# Mutations in an antibody Fv against a nitrite reductase subunit

The starting design is an antibody Fv that sits across strands and neighbouring loops of its target, the small subunit of nitrite reductase (NAD(P)H) from Micrococcales.

Target sequence: MSATWIPVCTMADLEVERGRAALIEGEQLALFLLSDGSVRAVSNLDPYSGAHVLSRGIVGSRTLVDGTEAPTISSPLHKQAWDLRTGVVLETQGKDDRSIPVFPVGVDGDRILIRWKETS

Starting design: VH: EVQLVQSGAEVKKPGESLKISCKGSGYIPSFDTFGWVRQMPGKGLEWMGLIYFDDLETEYSPSFQGQVTISADKSITTAYLQWSSLKASDTAMYYCARDKALLDEFDLSWGQGTLVTVSS VL: DIVMTQTPLSSPVTLGQPASISCRSSQSLLNVFGKTKLSWLQQRPGQPPRLLIYEASNRASGVPDRFSGSGAGTDFTLKISRVEAEDVGVYYCMQNRDFPITFGGGTKVEIK

The predicted pose of the binder on its target:
């Protein structure tokens, strides 16, 4: 199936650096409005705990090895952290690497949209 | 409301490279896609692929995978179709199309076409 | 790949009379959100394609009401209630339910 842009909320529904959960076809997503005005979307599932809690985590930043700054989300349970742009795990708290899915975000007027691909 | 203006007709020899363009005017949301469609002389329409303007990800028809390159420059709202080595069988009209594939609305706009003639 | 089959290949019609074009897909065009991803395009001689109908039955902006689309699942129909001289051209069905996007072979409408 080709990709479809799905409206999930408005900009007014989001607060800077506070997560919001959304549901699309049984998948729970976590949305984050960042201080630069951008919106990021990742899976709400914390792969270390198995709980859908990442929307309740702490937004931060981290300097990567290449010197660039990445916006991050830290799990509220065990403090693992991921790059919000790529889903790559940046802090494992001593565990194996478990990255998270990311979802492209668009803005149409005040609407927040997710690019959704149906799995076959 | 969106106008798509394609680069001018091309006369080329087999083996030459070519890059044709499609420039969108007006408001182009980051979630738009630009696609390329081939129409061989006297024949129907063939979808070649598309590019998502949000992350520049591409999708290719299997028939064109590896045969052409689709790219874009977001700063000038322009999509490109490129051949590294043209064949006489590439003689055709090439259309760009802008797709607004939202769940709750659909809009498909077409450029004027670029005629590519490849002959020895 | 979803195969799109159009009939007829050519439809000569008398000015002012109706025309009907059929399109059949090799599998359902209904997506998980309940949208039927079937469109109809018009290509007048020497011109680019133009969107007429999307999601099987919705007319695009600026399309006259003599054009109507119907159908569901795998069988779709485009009707022109009263053919005018400006309706001459080739009509294509198109699906964007799955990649690759595919088109029907086209139906040439002409005045006899």
């Amino acid at each position: 199936m080709s990709a479809t842009w799905i409206p999930v909320c408005t900009m007014a529904d989001l607060e800077v650096e506070r997560g919001r959960a959304a549901l699309i076809e049984g998948e729970q997503l976590a949305l984050f409005l960042l201080s630069d005005g951008s919106v990021r979307a990742v899976s709400n599932l914390d792969p270390y705990s198995g709980a859908h809690v990442l929307s309740r985590g702490i937004v931060g930043s981290r300097t990567l090895v290449d010197g660039t700054e990445a916006p991050t989300i830290s799990s509220p349970l065990h403090k693992q952290a991921w790059d919000l742009r790529t889903g790559v795990v940046l802090e494992t708290q001593g565990k194996d690497d478990r990255s998270i899915p990311v979802f492209p975000v668009g803005v149409d007027g005040d609407r927040i949209l997710i690019r959704w691909k149906e799995t076959s | 409301e969106v106008q798509l203006v394609q680069s001018g007709a091309e006369v080329k020899k087999p083996g030459e490279s070519l890059k044709i363009s499609c420039k969108g005017s007006g408001y182009i949301p980051s979630f738009d896609t630009f696609g390329w469609v081939r129409q061989m002389p006297g024949k129907g329409l063939e979808w070649m692929g598309l590019i998502y303007f949000d992350d520049l990800e591409t999708e290719y028809s299997p028939s064109f995978q590896g045969q052409v390159t689709i790219s874009a420059d977001k700063s000038i709202t322009t999509a490109y179709l490129q051949w590294s080595s043209l064949k006489a069988s590439d003689t055709a009209m090439y259309y760009c199309a802008r797709d607004k594939a939202l769940l709750d609305e659909f809009d498909l706009s077409w450029g004027q076409g670029t005629l590519v003639t490849v002959s020895s | 790949d979803i195969v799109m089959t159009q009939t007829p290949l050519s439809s000569p019609v008398t000015l002012g009379q109706p025309a009907s074009i059929s399109c059949r897909s090799s599998q359902s065009l209904l997506n998980v959100f309940g949208k039927t991803k079937l469109s109809w395009l018009q290509q007048r001689p020497g011109q680019p394609p133009r969107l007429l109908i999307y999601e099987a039955s919705n007319r695009a902006s600026g399309v006259p009401d003599r054009f109507s689309g119907s159908g569901a699942g795998t069988d779709f129909t485009l009707k022109i209630s009263r053919v005018e001289a400006e309706d001459v051209g080739v009509y294509y069905c198109m699906q964007n339910r799955d990649f690759p996007i595919t088109f029907g072979g086209g139906t040439k409408v002409e005045i006899k």

Binder residues are marked VH or VL, with sequential numbering along each chain. CDR-H3 pairs with the backbone of target Trp5, CDR-H1 covers the same residue, and acidic side chains in CDR-H2 gather around target Arg115. VL meets both ends of the target chain and a patch around target Ile6.

All structures and changes in binding described here are computational predictions, unchecked by experiment.

## VL R97V

Problem: VL Arg97 forms a salt bridge with target Glu118 and a backbone hydrogen bond with target Ser2. What does valine do here?

Solution: The modelled interaction gets weaker, so the starting design remains the parent. No reliable pose emerges, but losing the charge that pairs with target Glu118 is a likely cause.

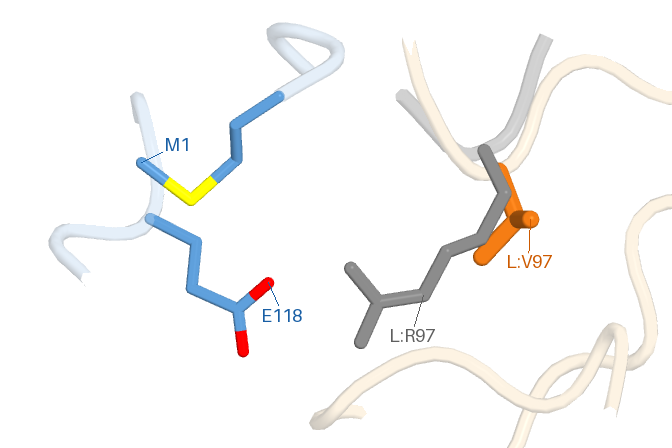
VL R97V beside target Met1 and Glu118, with the old side chain gray, the new one orange and target residues blue. Throughout, dashed lines are the polar contacts of just the one model drawn; the text counts only contacts that most of the models share.

## VH Y52A

Problem: VH Tyr52, in CDR-H2, rests against target Ala3 and Arg115. How does alanine compare?

Solution: Alanine weakens the modelled interaction and is dropped. The pose is uncertain, though a methyl group probably cannot fill the ring's space.

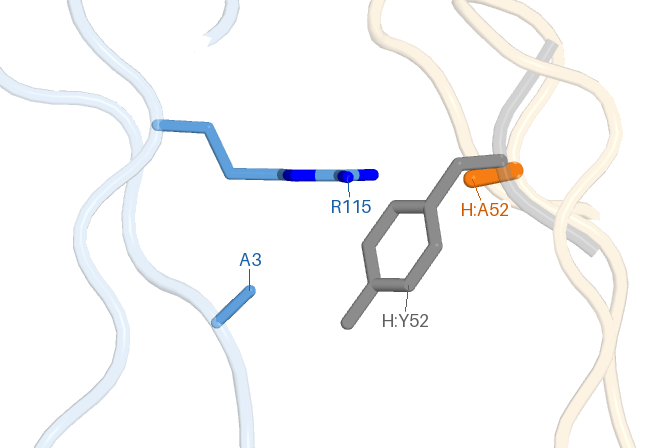
VH Y52A with target Ala3 and Arg115.

## VH F31V

Problem: VH Phe31, in CDR-H1, touches target Trp5, Gly106, Val107, Asp108 and Leu113, and its backbone hydrogen-bonds to that tryptophan. What happens with valine?

Solution: The modelled interaction gets much stronger, and this design becomes the parent. Valine keeps these contacts except target Val107, whose backbone now bonds to VH Ser30, while VH Lys100 gains a salt bridge with target Asp108. The smaller side chain seems to let its neighbours approach.

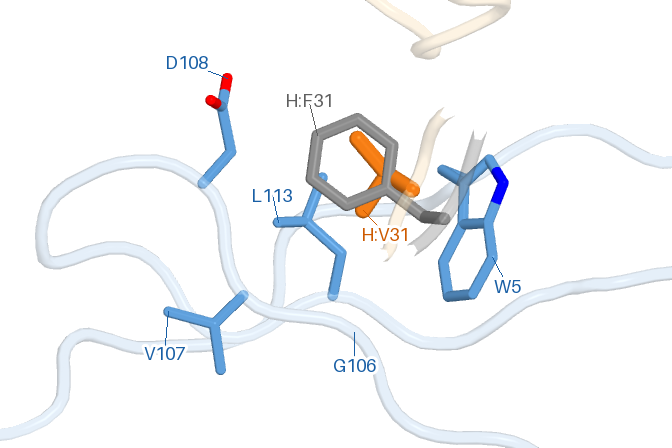
VH F31V among target Trp5, Gly106, Val107, Asp108 and Leu113.

## VH L103K

Problem: VH Leu103, in CDR-H3, lies against target Thr4 and Ile6 and pairs backbones with target Trp5. What follows from a lysine?

Solution: The result is a weaker modelled interaction, and leucine stays. Lysine keeps the backbone bond and forms a salt bridge with target Glu25, but leucine's packing disappears, as does the bridge from VH Asp104 to target Arg111. The new charge pair apparently cannot repay those losses.

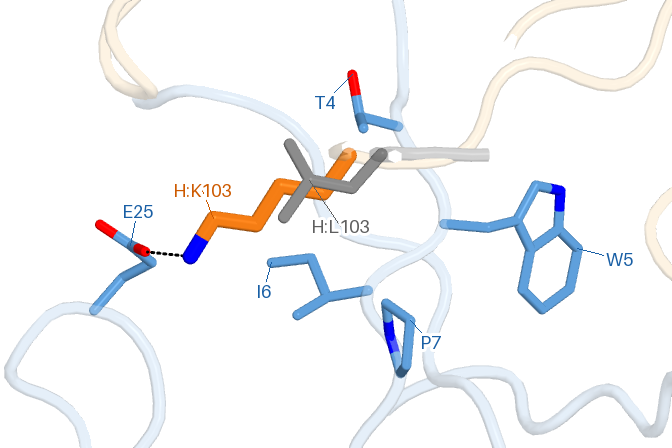
VH L103K with target Thr4, Trp5, Ile6 and Glu25.

## VH Y52D

Problem: What if aspartate replaces VH Tyr52 next to target Ala3 and Arg115?

Solution: The modelled interaction becomes far weaker, and the parent stands. There is no dependable pose to inspect. An acid might suit the arginine, but it removes the ring and may repel VH Asp54, Asp55 and Glu57.

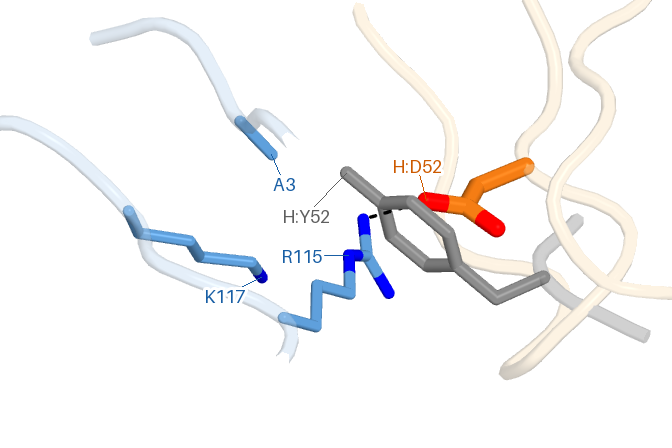
VH Y52D with target Ala3, Arg115 and Lys117.

## VH L103G

Problem: VH Leu103 meets target Trp5 through its backbone and target Thr4 and Ile6 through packing. How does glycine fare?

Solution: It makes the modelled interaction much weaker and is discarded. The design cannot be placed with confidence. Glycine presumably gives up the nonpolar contact and loosens the backbone that pairs with the target strand.

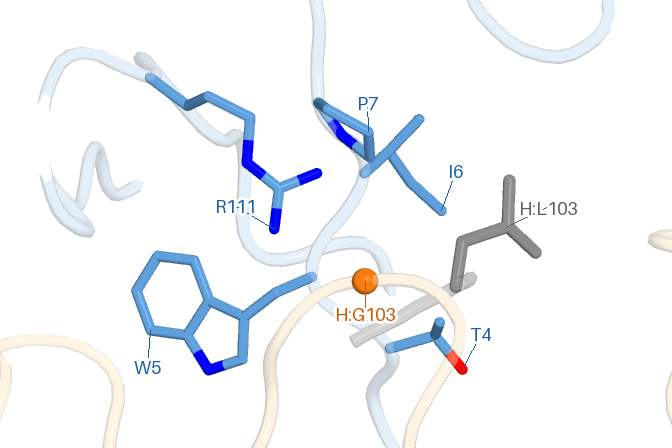
VH L103G, overlaid on the parent's pose, with target Thr4, Trp5, Ile6 and Arg111.

## VH K100T

Problem: VH Lys100, in CDR-H3, forms a salt bridge with target Asp108. What is the effect of threonine?

Solution: The modelled interaction weakens, so lysine is retained. Threonine finds no lasting contact, VH Leu102 leaves target Leu113, and VH Glu105 loses its bridge to target Arg111. Although VL Asp98 now touches target Met1, the losses suggest that lysine helps hold CDR-H3 in place.

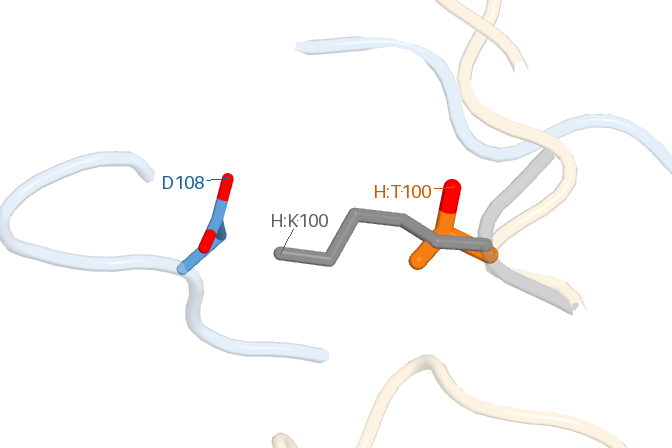
VH K100T with target Asp108.

## VH Y52L

Problem: How does leucine behave in place of VH Tyr52, against target Ala3 and Arg115?

Solution: A far weaker modelled interaction leaves the parent unchanged. The pose is again unresolved. Since small, acidic and aliphatic replacements all lose, the site probably favors tyrosine's flat aromatic face beside the arginine.

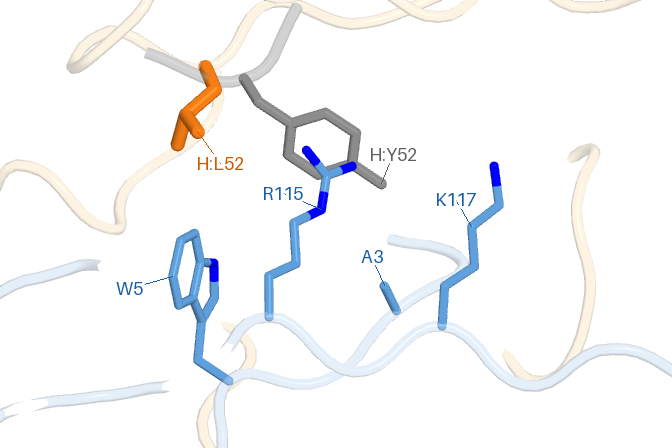
VH Y52L with target Ala3, Trp5, Arg115 and Lys117.

## VH S30D

Problem: VH Ser30, in CDR-H1, hydrogen-bonds to the backbone of target Val107. What comes of aspartate?

Solution: The modelled interaction is about the same, and serine stays. Aspartate only grazes target Trp5, Gly106 and Val107, while VL Asp98 picks up target Met1. Either the serine's bond is worth little or its loss is offset.

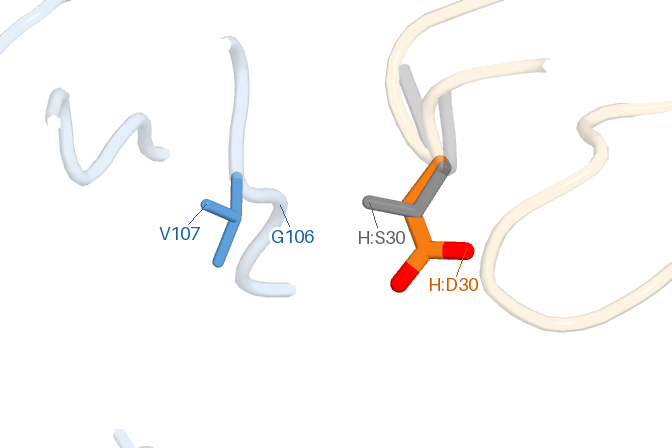
VH S30D with target Gly106 and Val107.

## VL F99D

Problem: VL Phe99, in CDR-L3, leans on target Ser2. What happens when it becomes aspartate?

Solution: The modelled interaction strengthens, and the mutation joins the parent. Aspartate touches target Met1, hydrogen-bonds to target Ser2 and forms a salt bridge with target Lys117. This polar corner seems better suited to a small polar group than to a phenyl ring.

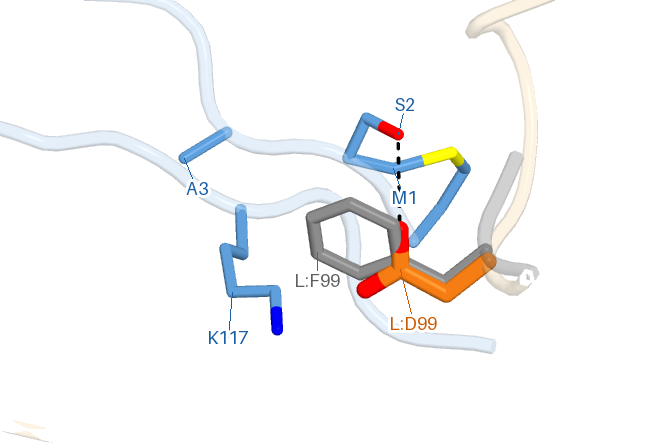
VL F99D with target Met1, Ser2, Ala3 and Lys117.

## VH V31Y

Problem: VH Val31 contacts target Trp5, Gly106, Asp108 and Leu113. How does tyrosine compare?

Solution: With tyrosine the modelled interaction gets weaker, so valine remains. Tyrosine hydrogen-bonds to target Asp108, but VH Pro29 and Lys100 lose that residue, and VH Ser30 releases target Val107. Like phenylalanine, it probably holds its neighbours away.

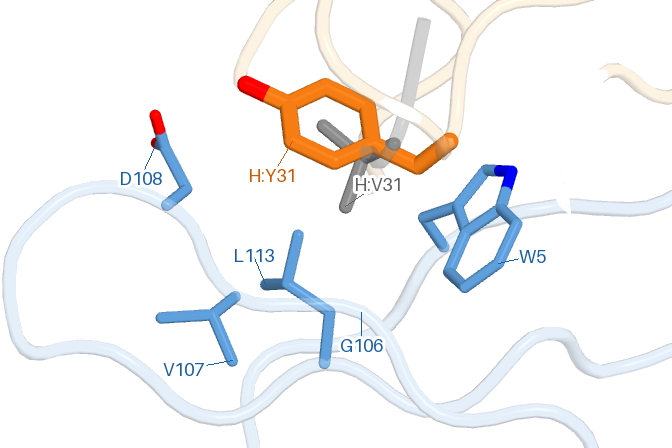
VH V31Y among target Trp5, Gly106, Val107, Asp108 and Leu113.

## VL F33Y

Problem: VL Phe33, in CDR-L1, sits against target Ile6, Ile24, Glu25 and Trp116. What does tyrosine's extra hydroxyl do?

Solution: It weakens the modelled interaction, and phenylalanine is kept. Tyrosine hydrogen-bonds to target Glu25 and still touches target Ile6, but leaves target Ile24 and Trp116. VH Pro29 also loses target Asp108. Satisfying the hydroxyl may draw the ring off its hydrophobic patch.

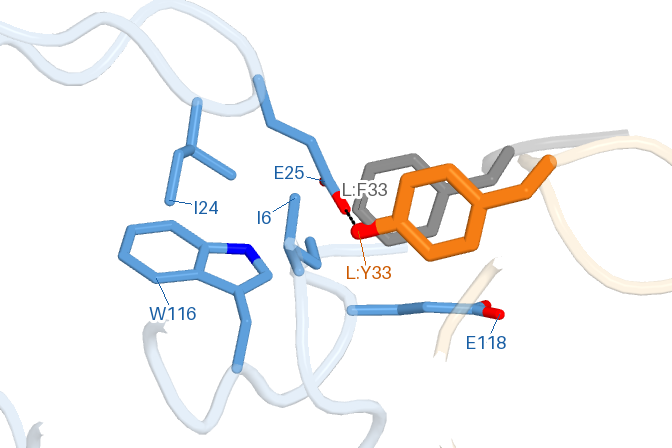
VL F33Y with target Ile6, Ile24, Glu25 and Trp116.

## VH A101N

Problem: VH Ala101, in CDR-H3, shares a backbone hydrogen bond with target Trp5. What results from asparagine?

Solution: A stronger modelled interaction makes this design the parent. Asparagine preserves that bond and adds another to the backbone of target Ala3, plausibly fastening the loop along more of the target chain.

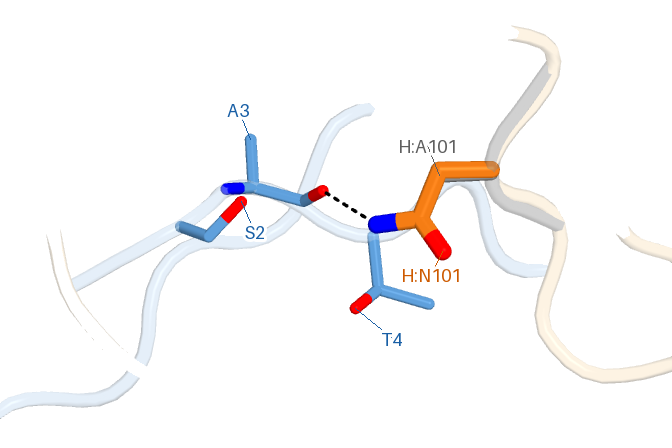
VH A101N with target Ser2, Ala3 and Thr4.

## VL D99S

Problem: VL Asp99 touches target Met1 and Ser2 and pairs with target Lys117. How does serine fare?

Solution: The modelled interaction hardly changes, and the parent keeps aspartate. Serine merely brushes target Met1 and Ser2, but VH Glu57 takes up a salt bridge with target Lys117, which may compensate.

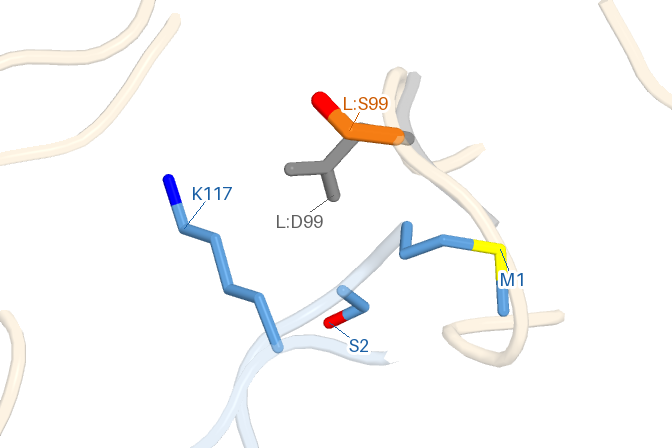
VL D99S with target Met1, Ser2 and Lys117.

## VH P29S

Problem: VH Pro29, in CDR-H1, makes only glancing contact with target Val107 and Asp108. What does serine do there?

Solution: The modelled interaction gets stronger, and the mutation is kept. Serine hydrogen-bonds to target Asp108, while VH Tyr27 gains bonds to that residue and the backbone of target Gly109. Removing proline's rigid ring may let the loop settle against the target.

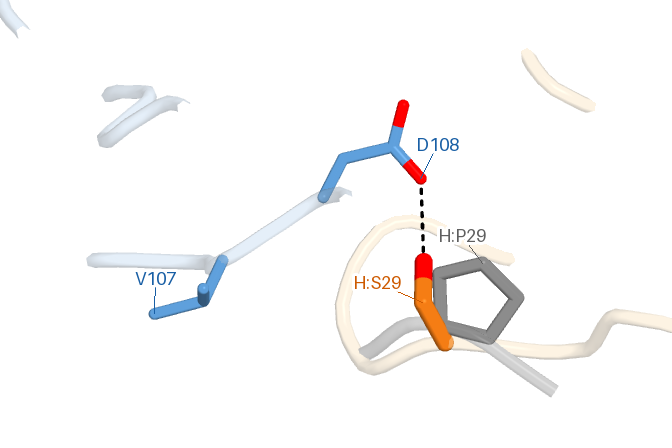
VH P29S with target Val107 and Asp108.

## What this target wants from a binder

The best design carries VH P29S, F31V and A101N with VL F99D, and its modelled interaction is much stronger than the starting design's.

Final design: VH: EVQLVQSGAEVKKPGESLKISCKGSGYISSVDTFGWVRQMPGKGLEWMGLIYFDDLETEYSPSFQGQVTISADKSITTAYLQWSSLKASDTAMYYCARDKNLLDEFDLSWGQGTLVTVSS VL: DIVMTQTPLSSPVTLGQPASISCRSSQSLLNVFGKTKLSWLQQRPGQPPRLLIYEASNRASGVPDRFSGSGAGTDFTLKISRVEAEDVGVYYCMQNRDDPITFGGGTKVEIK

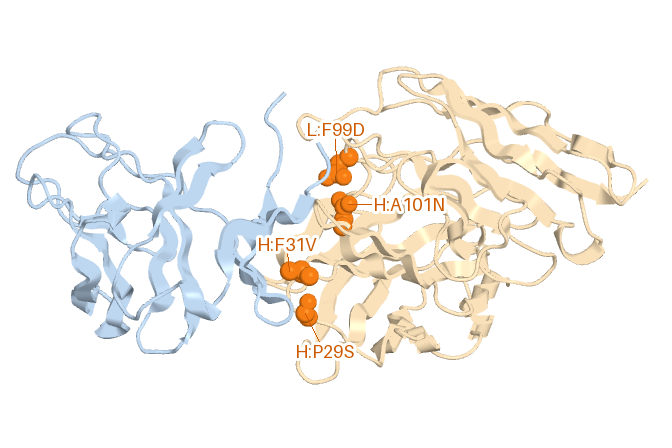
The final complex, with the target pale blue, the binder pale orange and side chains that differ from the start as orange spheres.

The predictions favor backbone pairing with target Trp5, supported by asparagine at VH 101 and nonpolar leucine at VH 103. They favor tyrosine at VH 52 beside target Arg115, and phenylalanine at VL 33 on the hydrophobic patch. Around target Asp108, they prefer compact valine at VH 31, hydrogen-bonding serine at VH 29 and positively charged lysine at VH 100. Near the target's chain ends, arginine suits VL 97, and either aspartate or serine suits VL 99.

The changes to avoid, by these predictions, are a bulky ring at VH 31, removal of the ring at VH 52, glycine at VH 103 and loss of charge at VH 100 or VL 97. A new polar contact is also a poor trade where it costs hydrophobic packing, as at VH 103 and VL 33.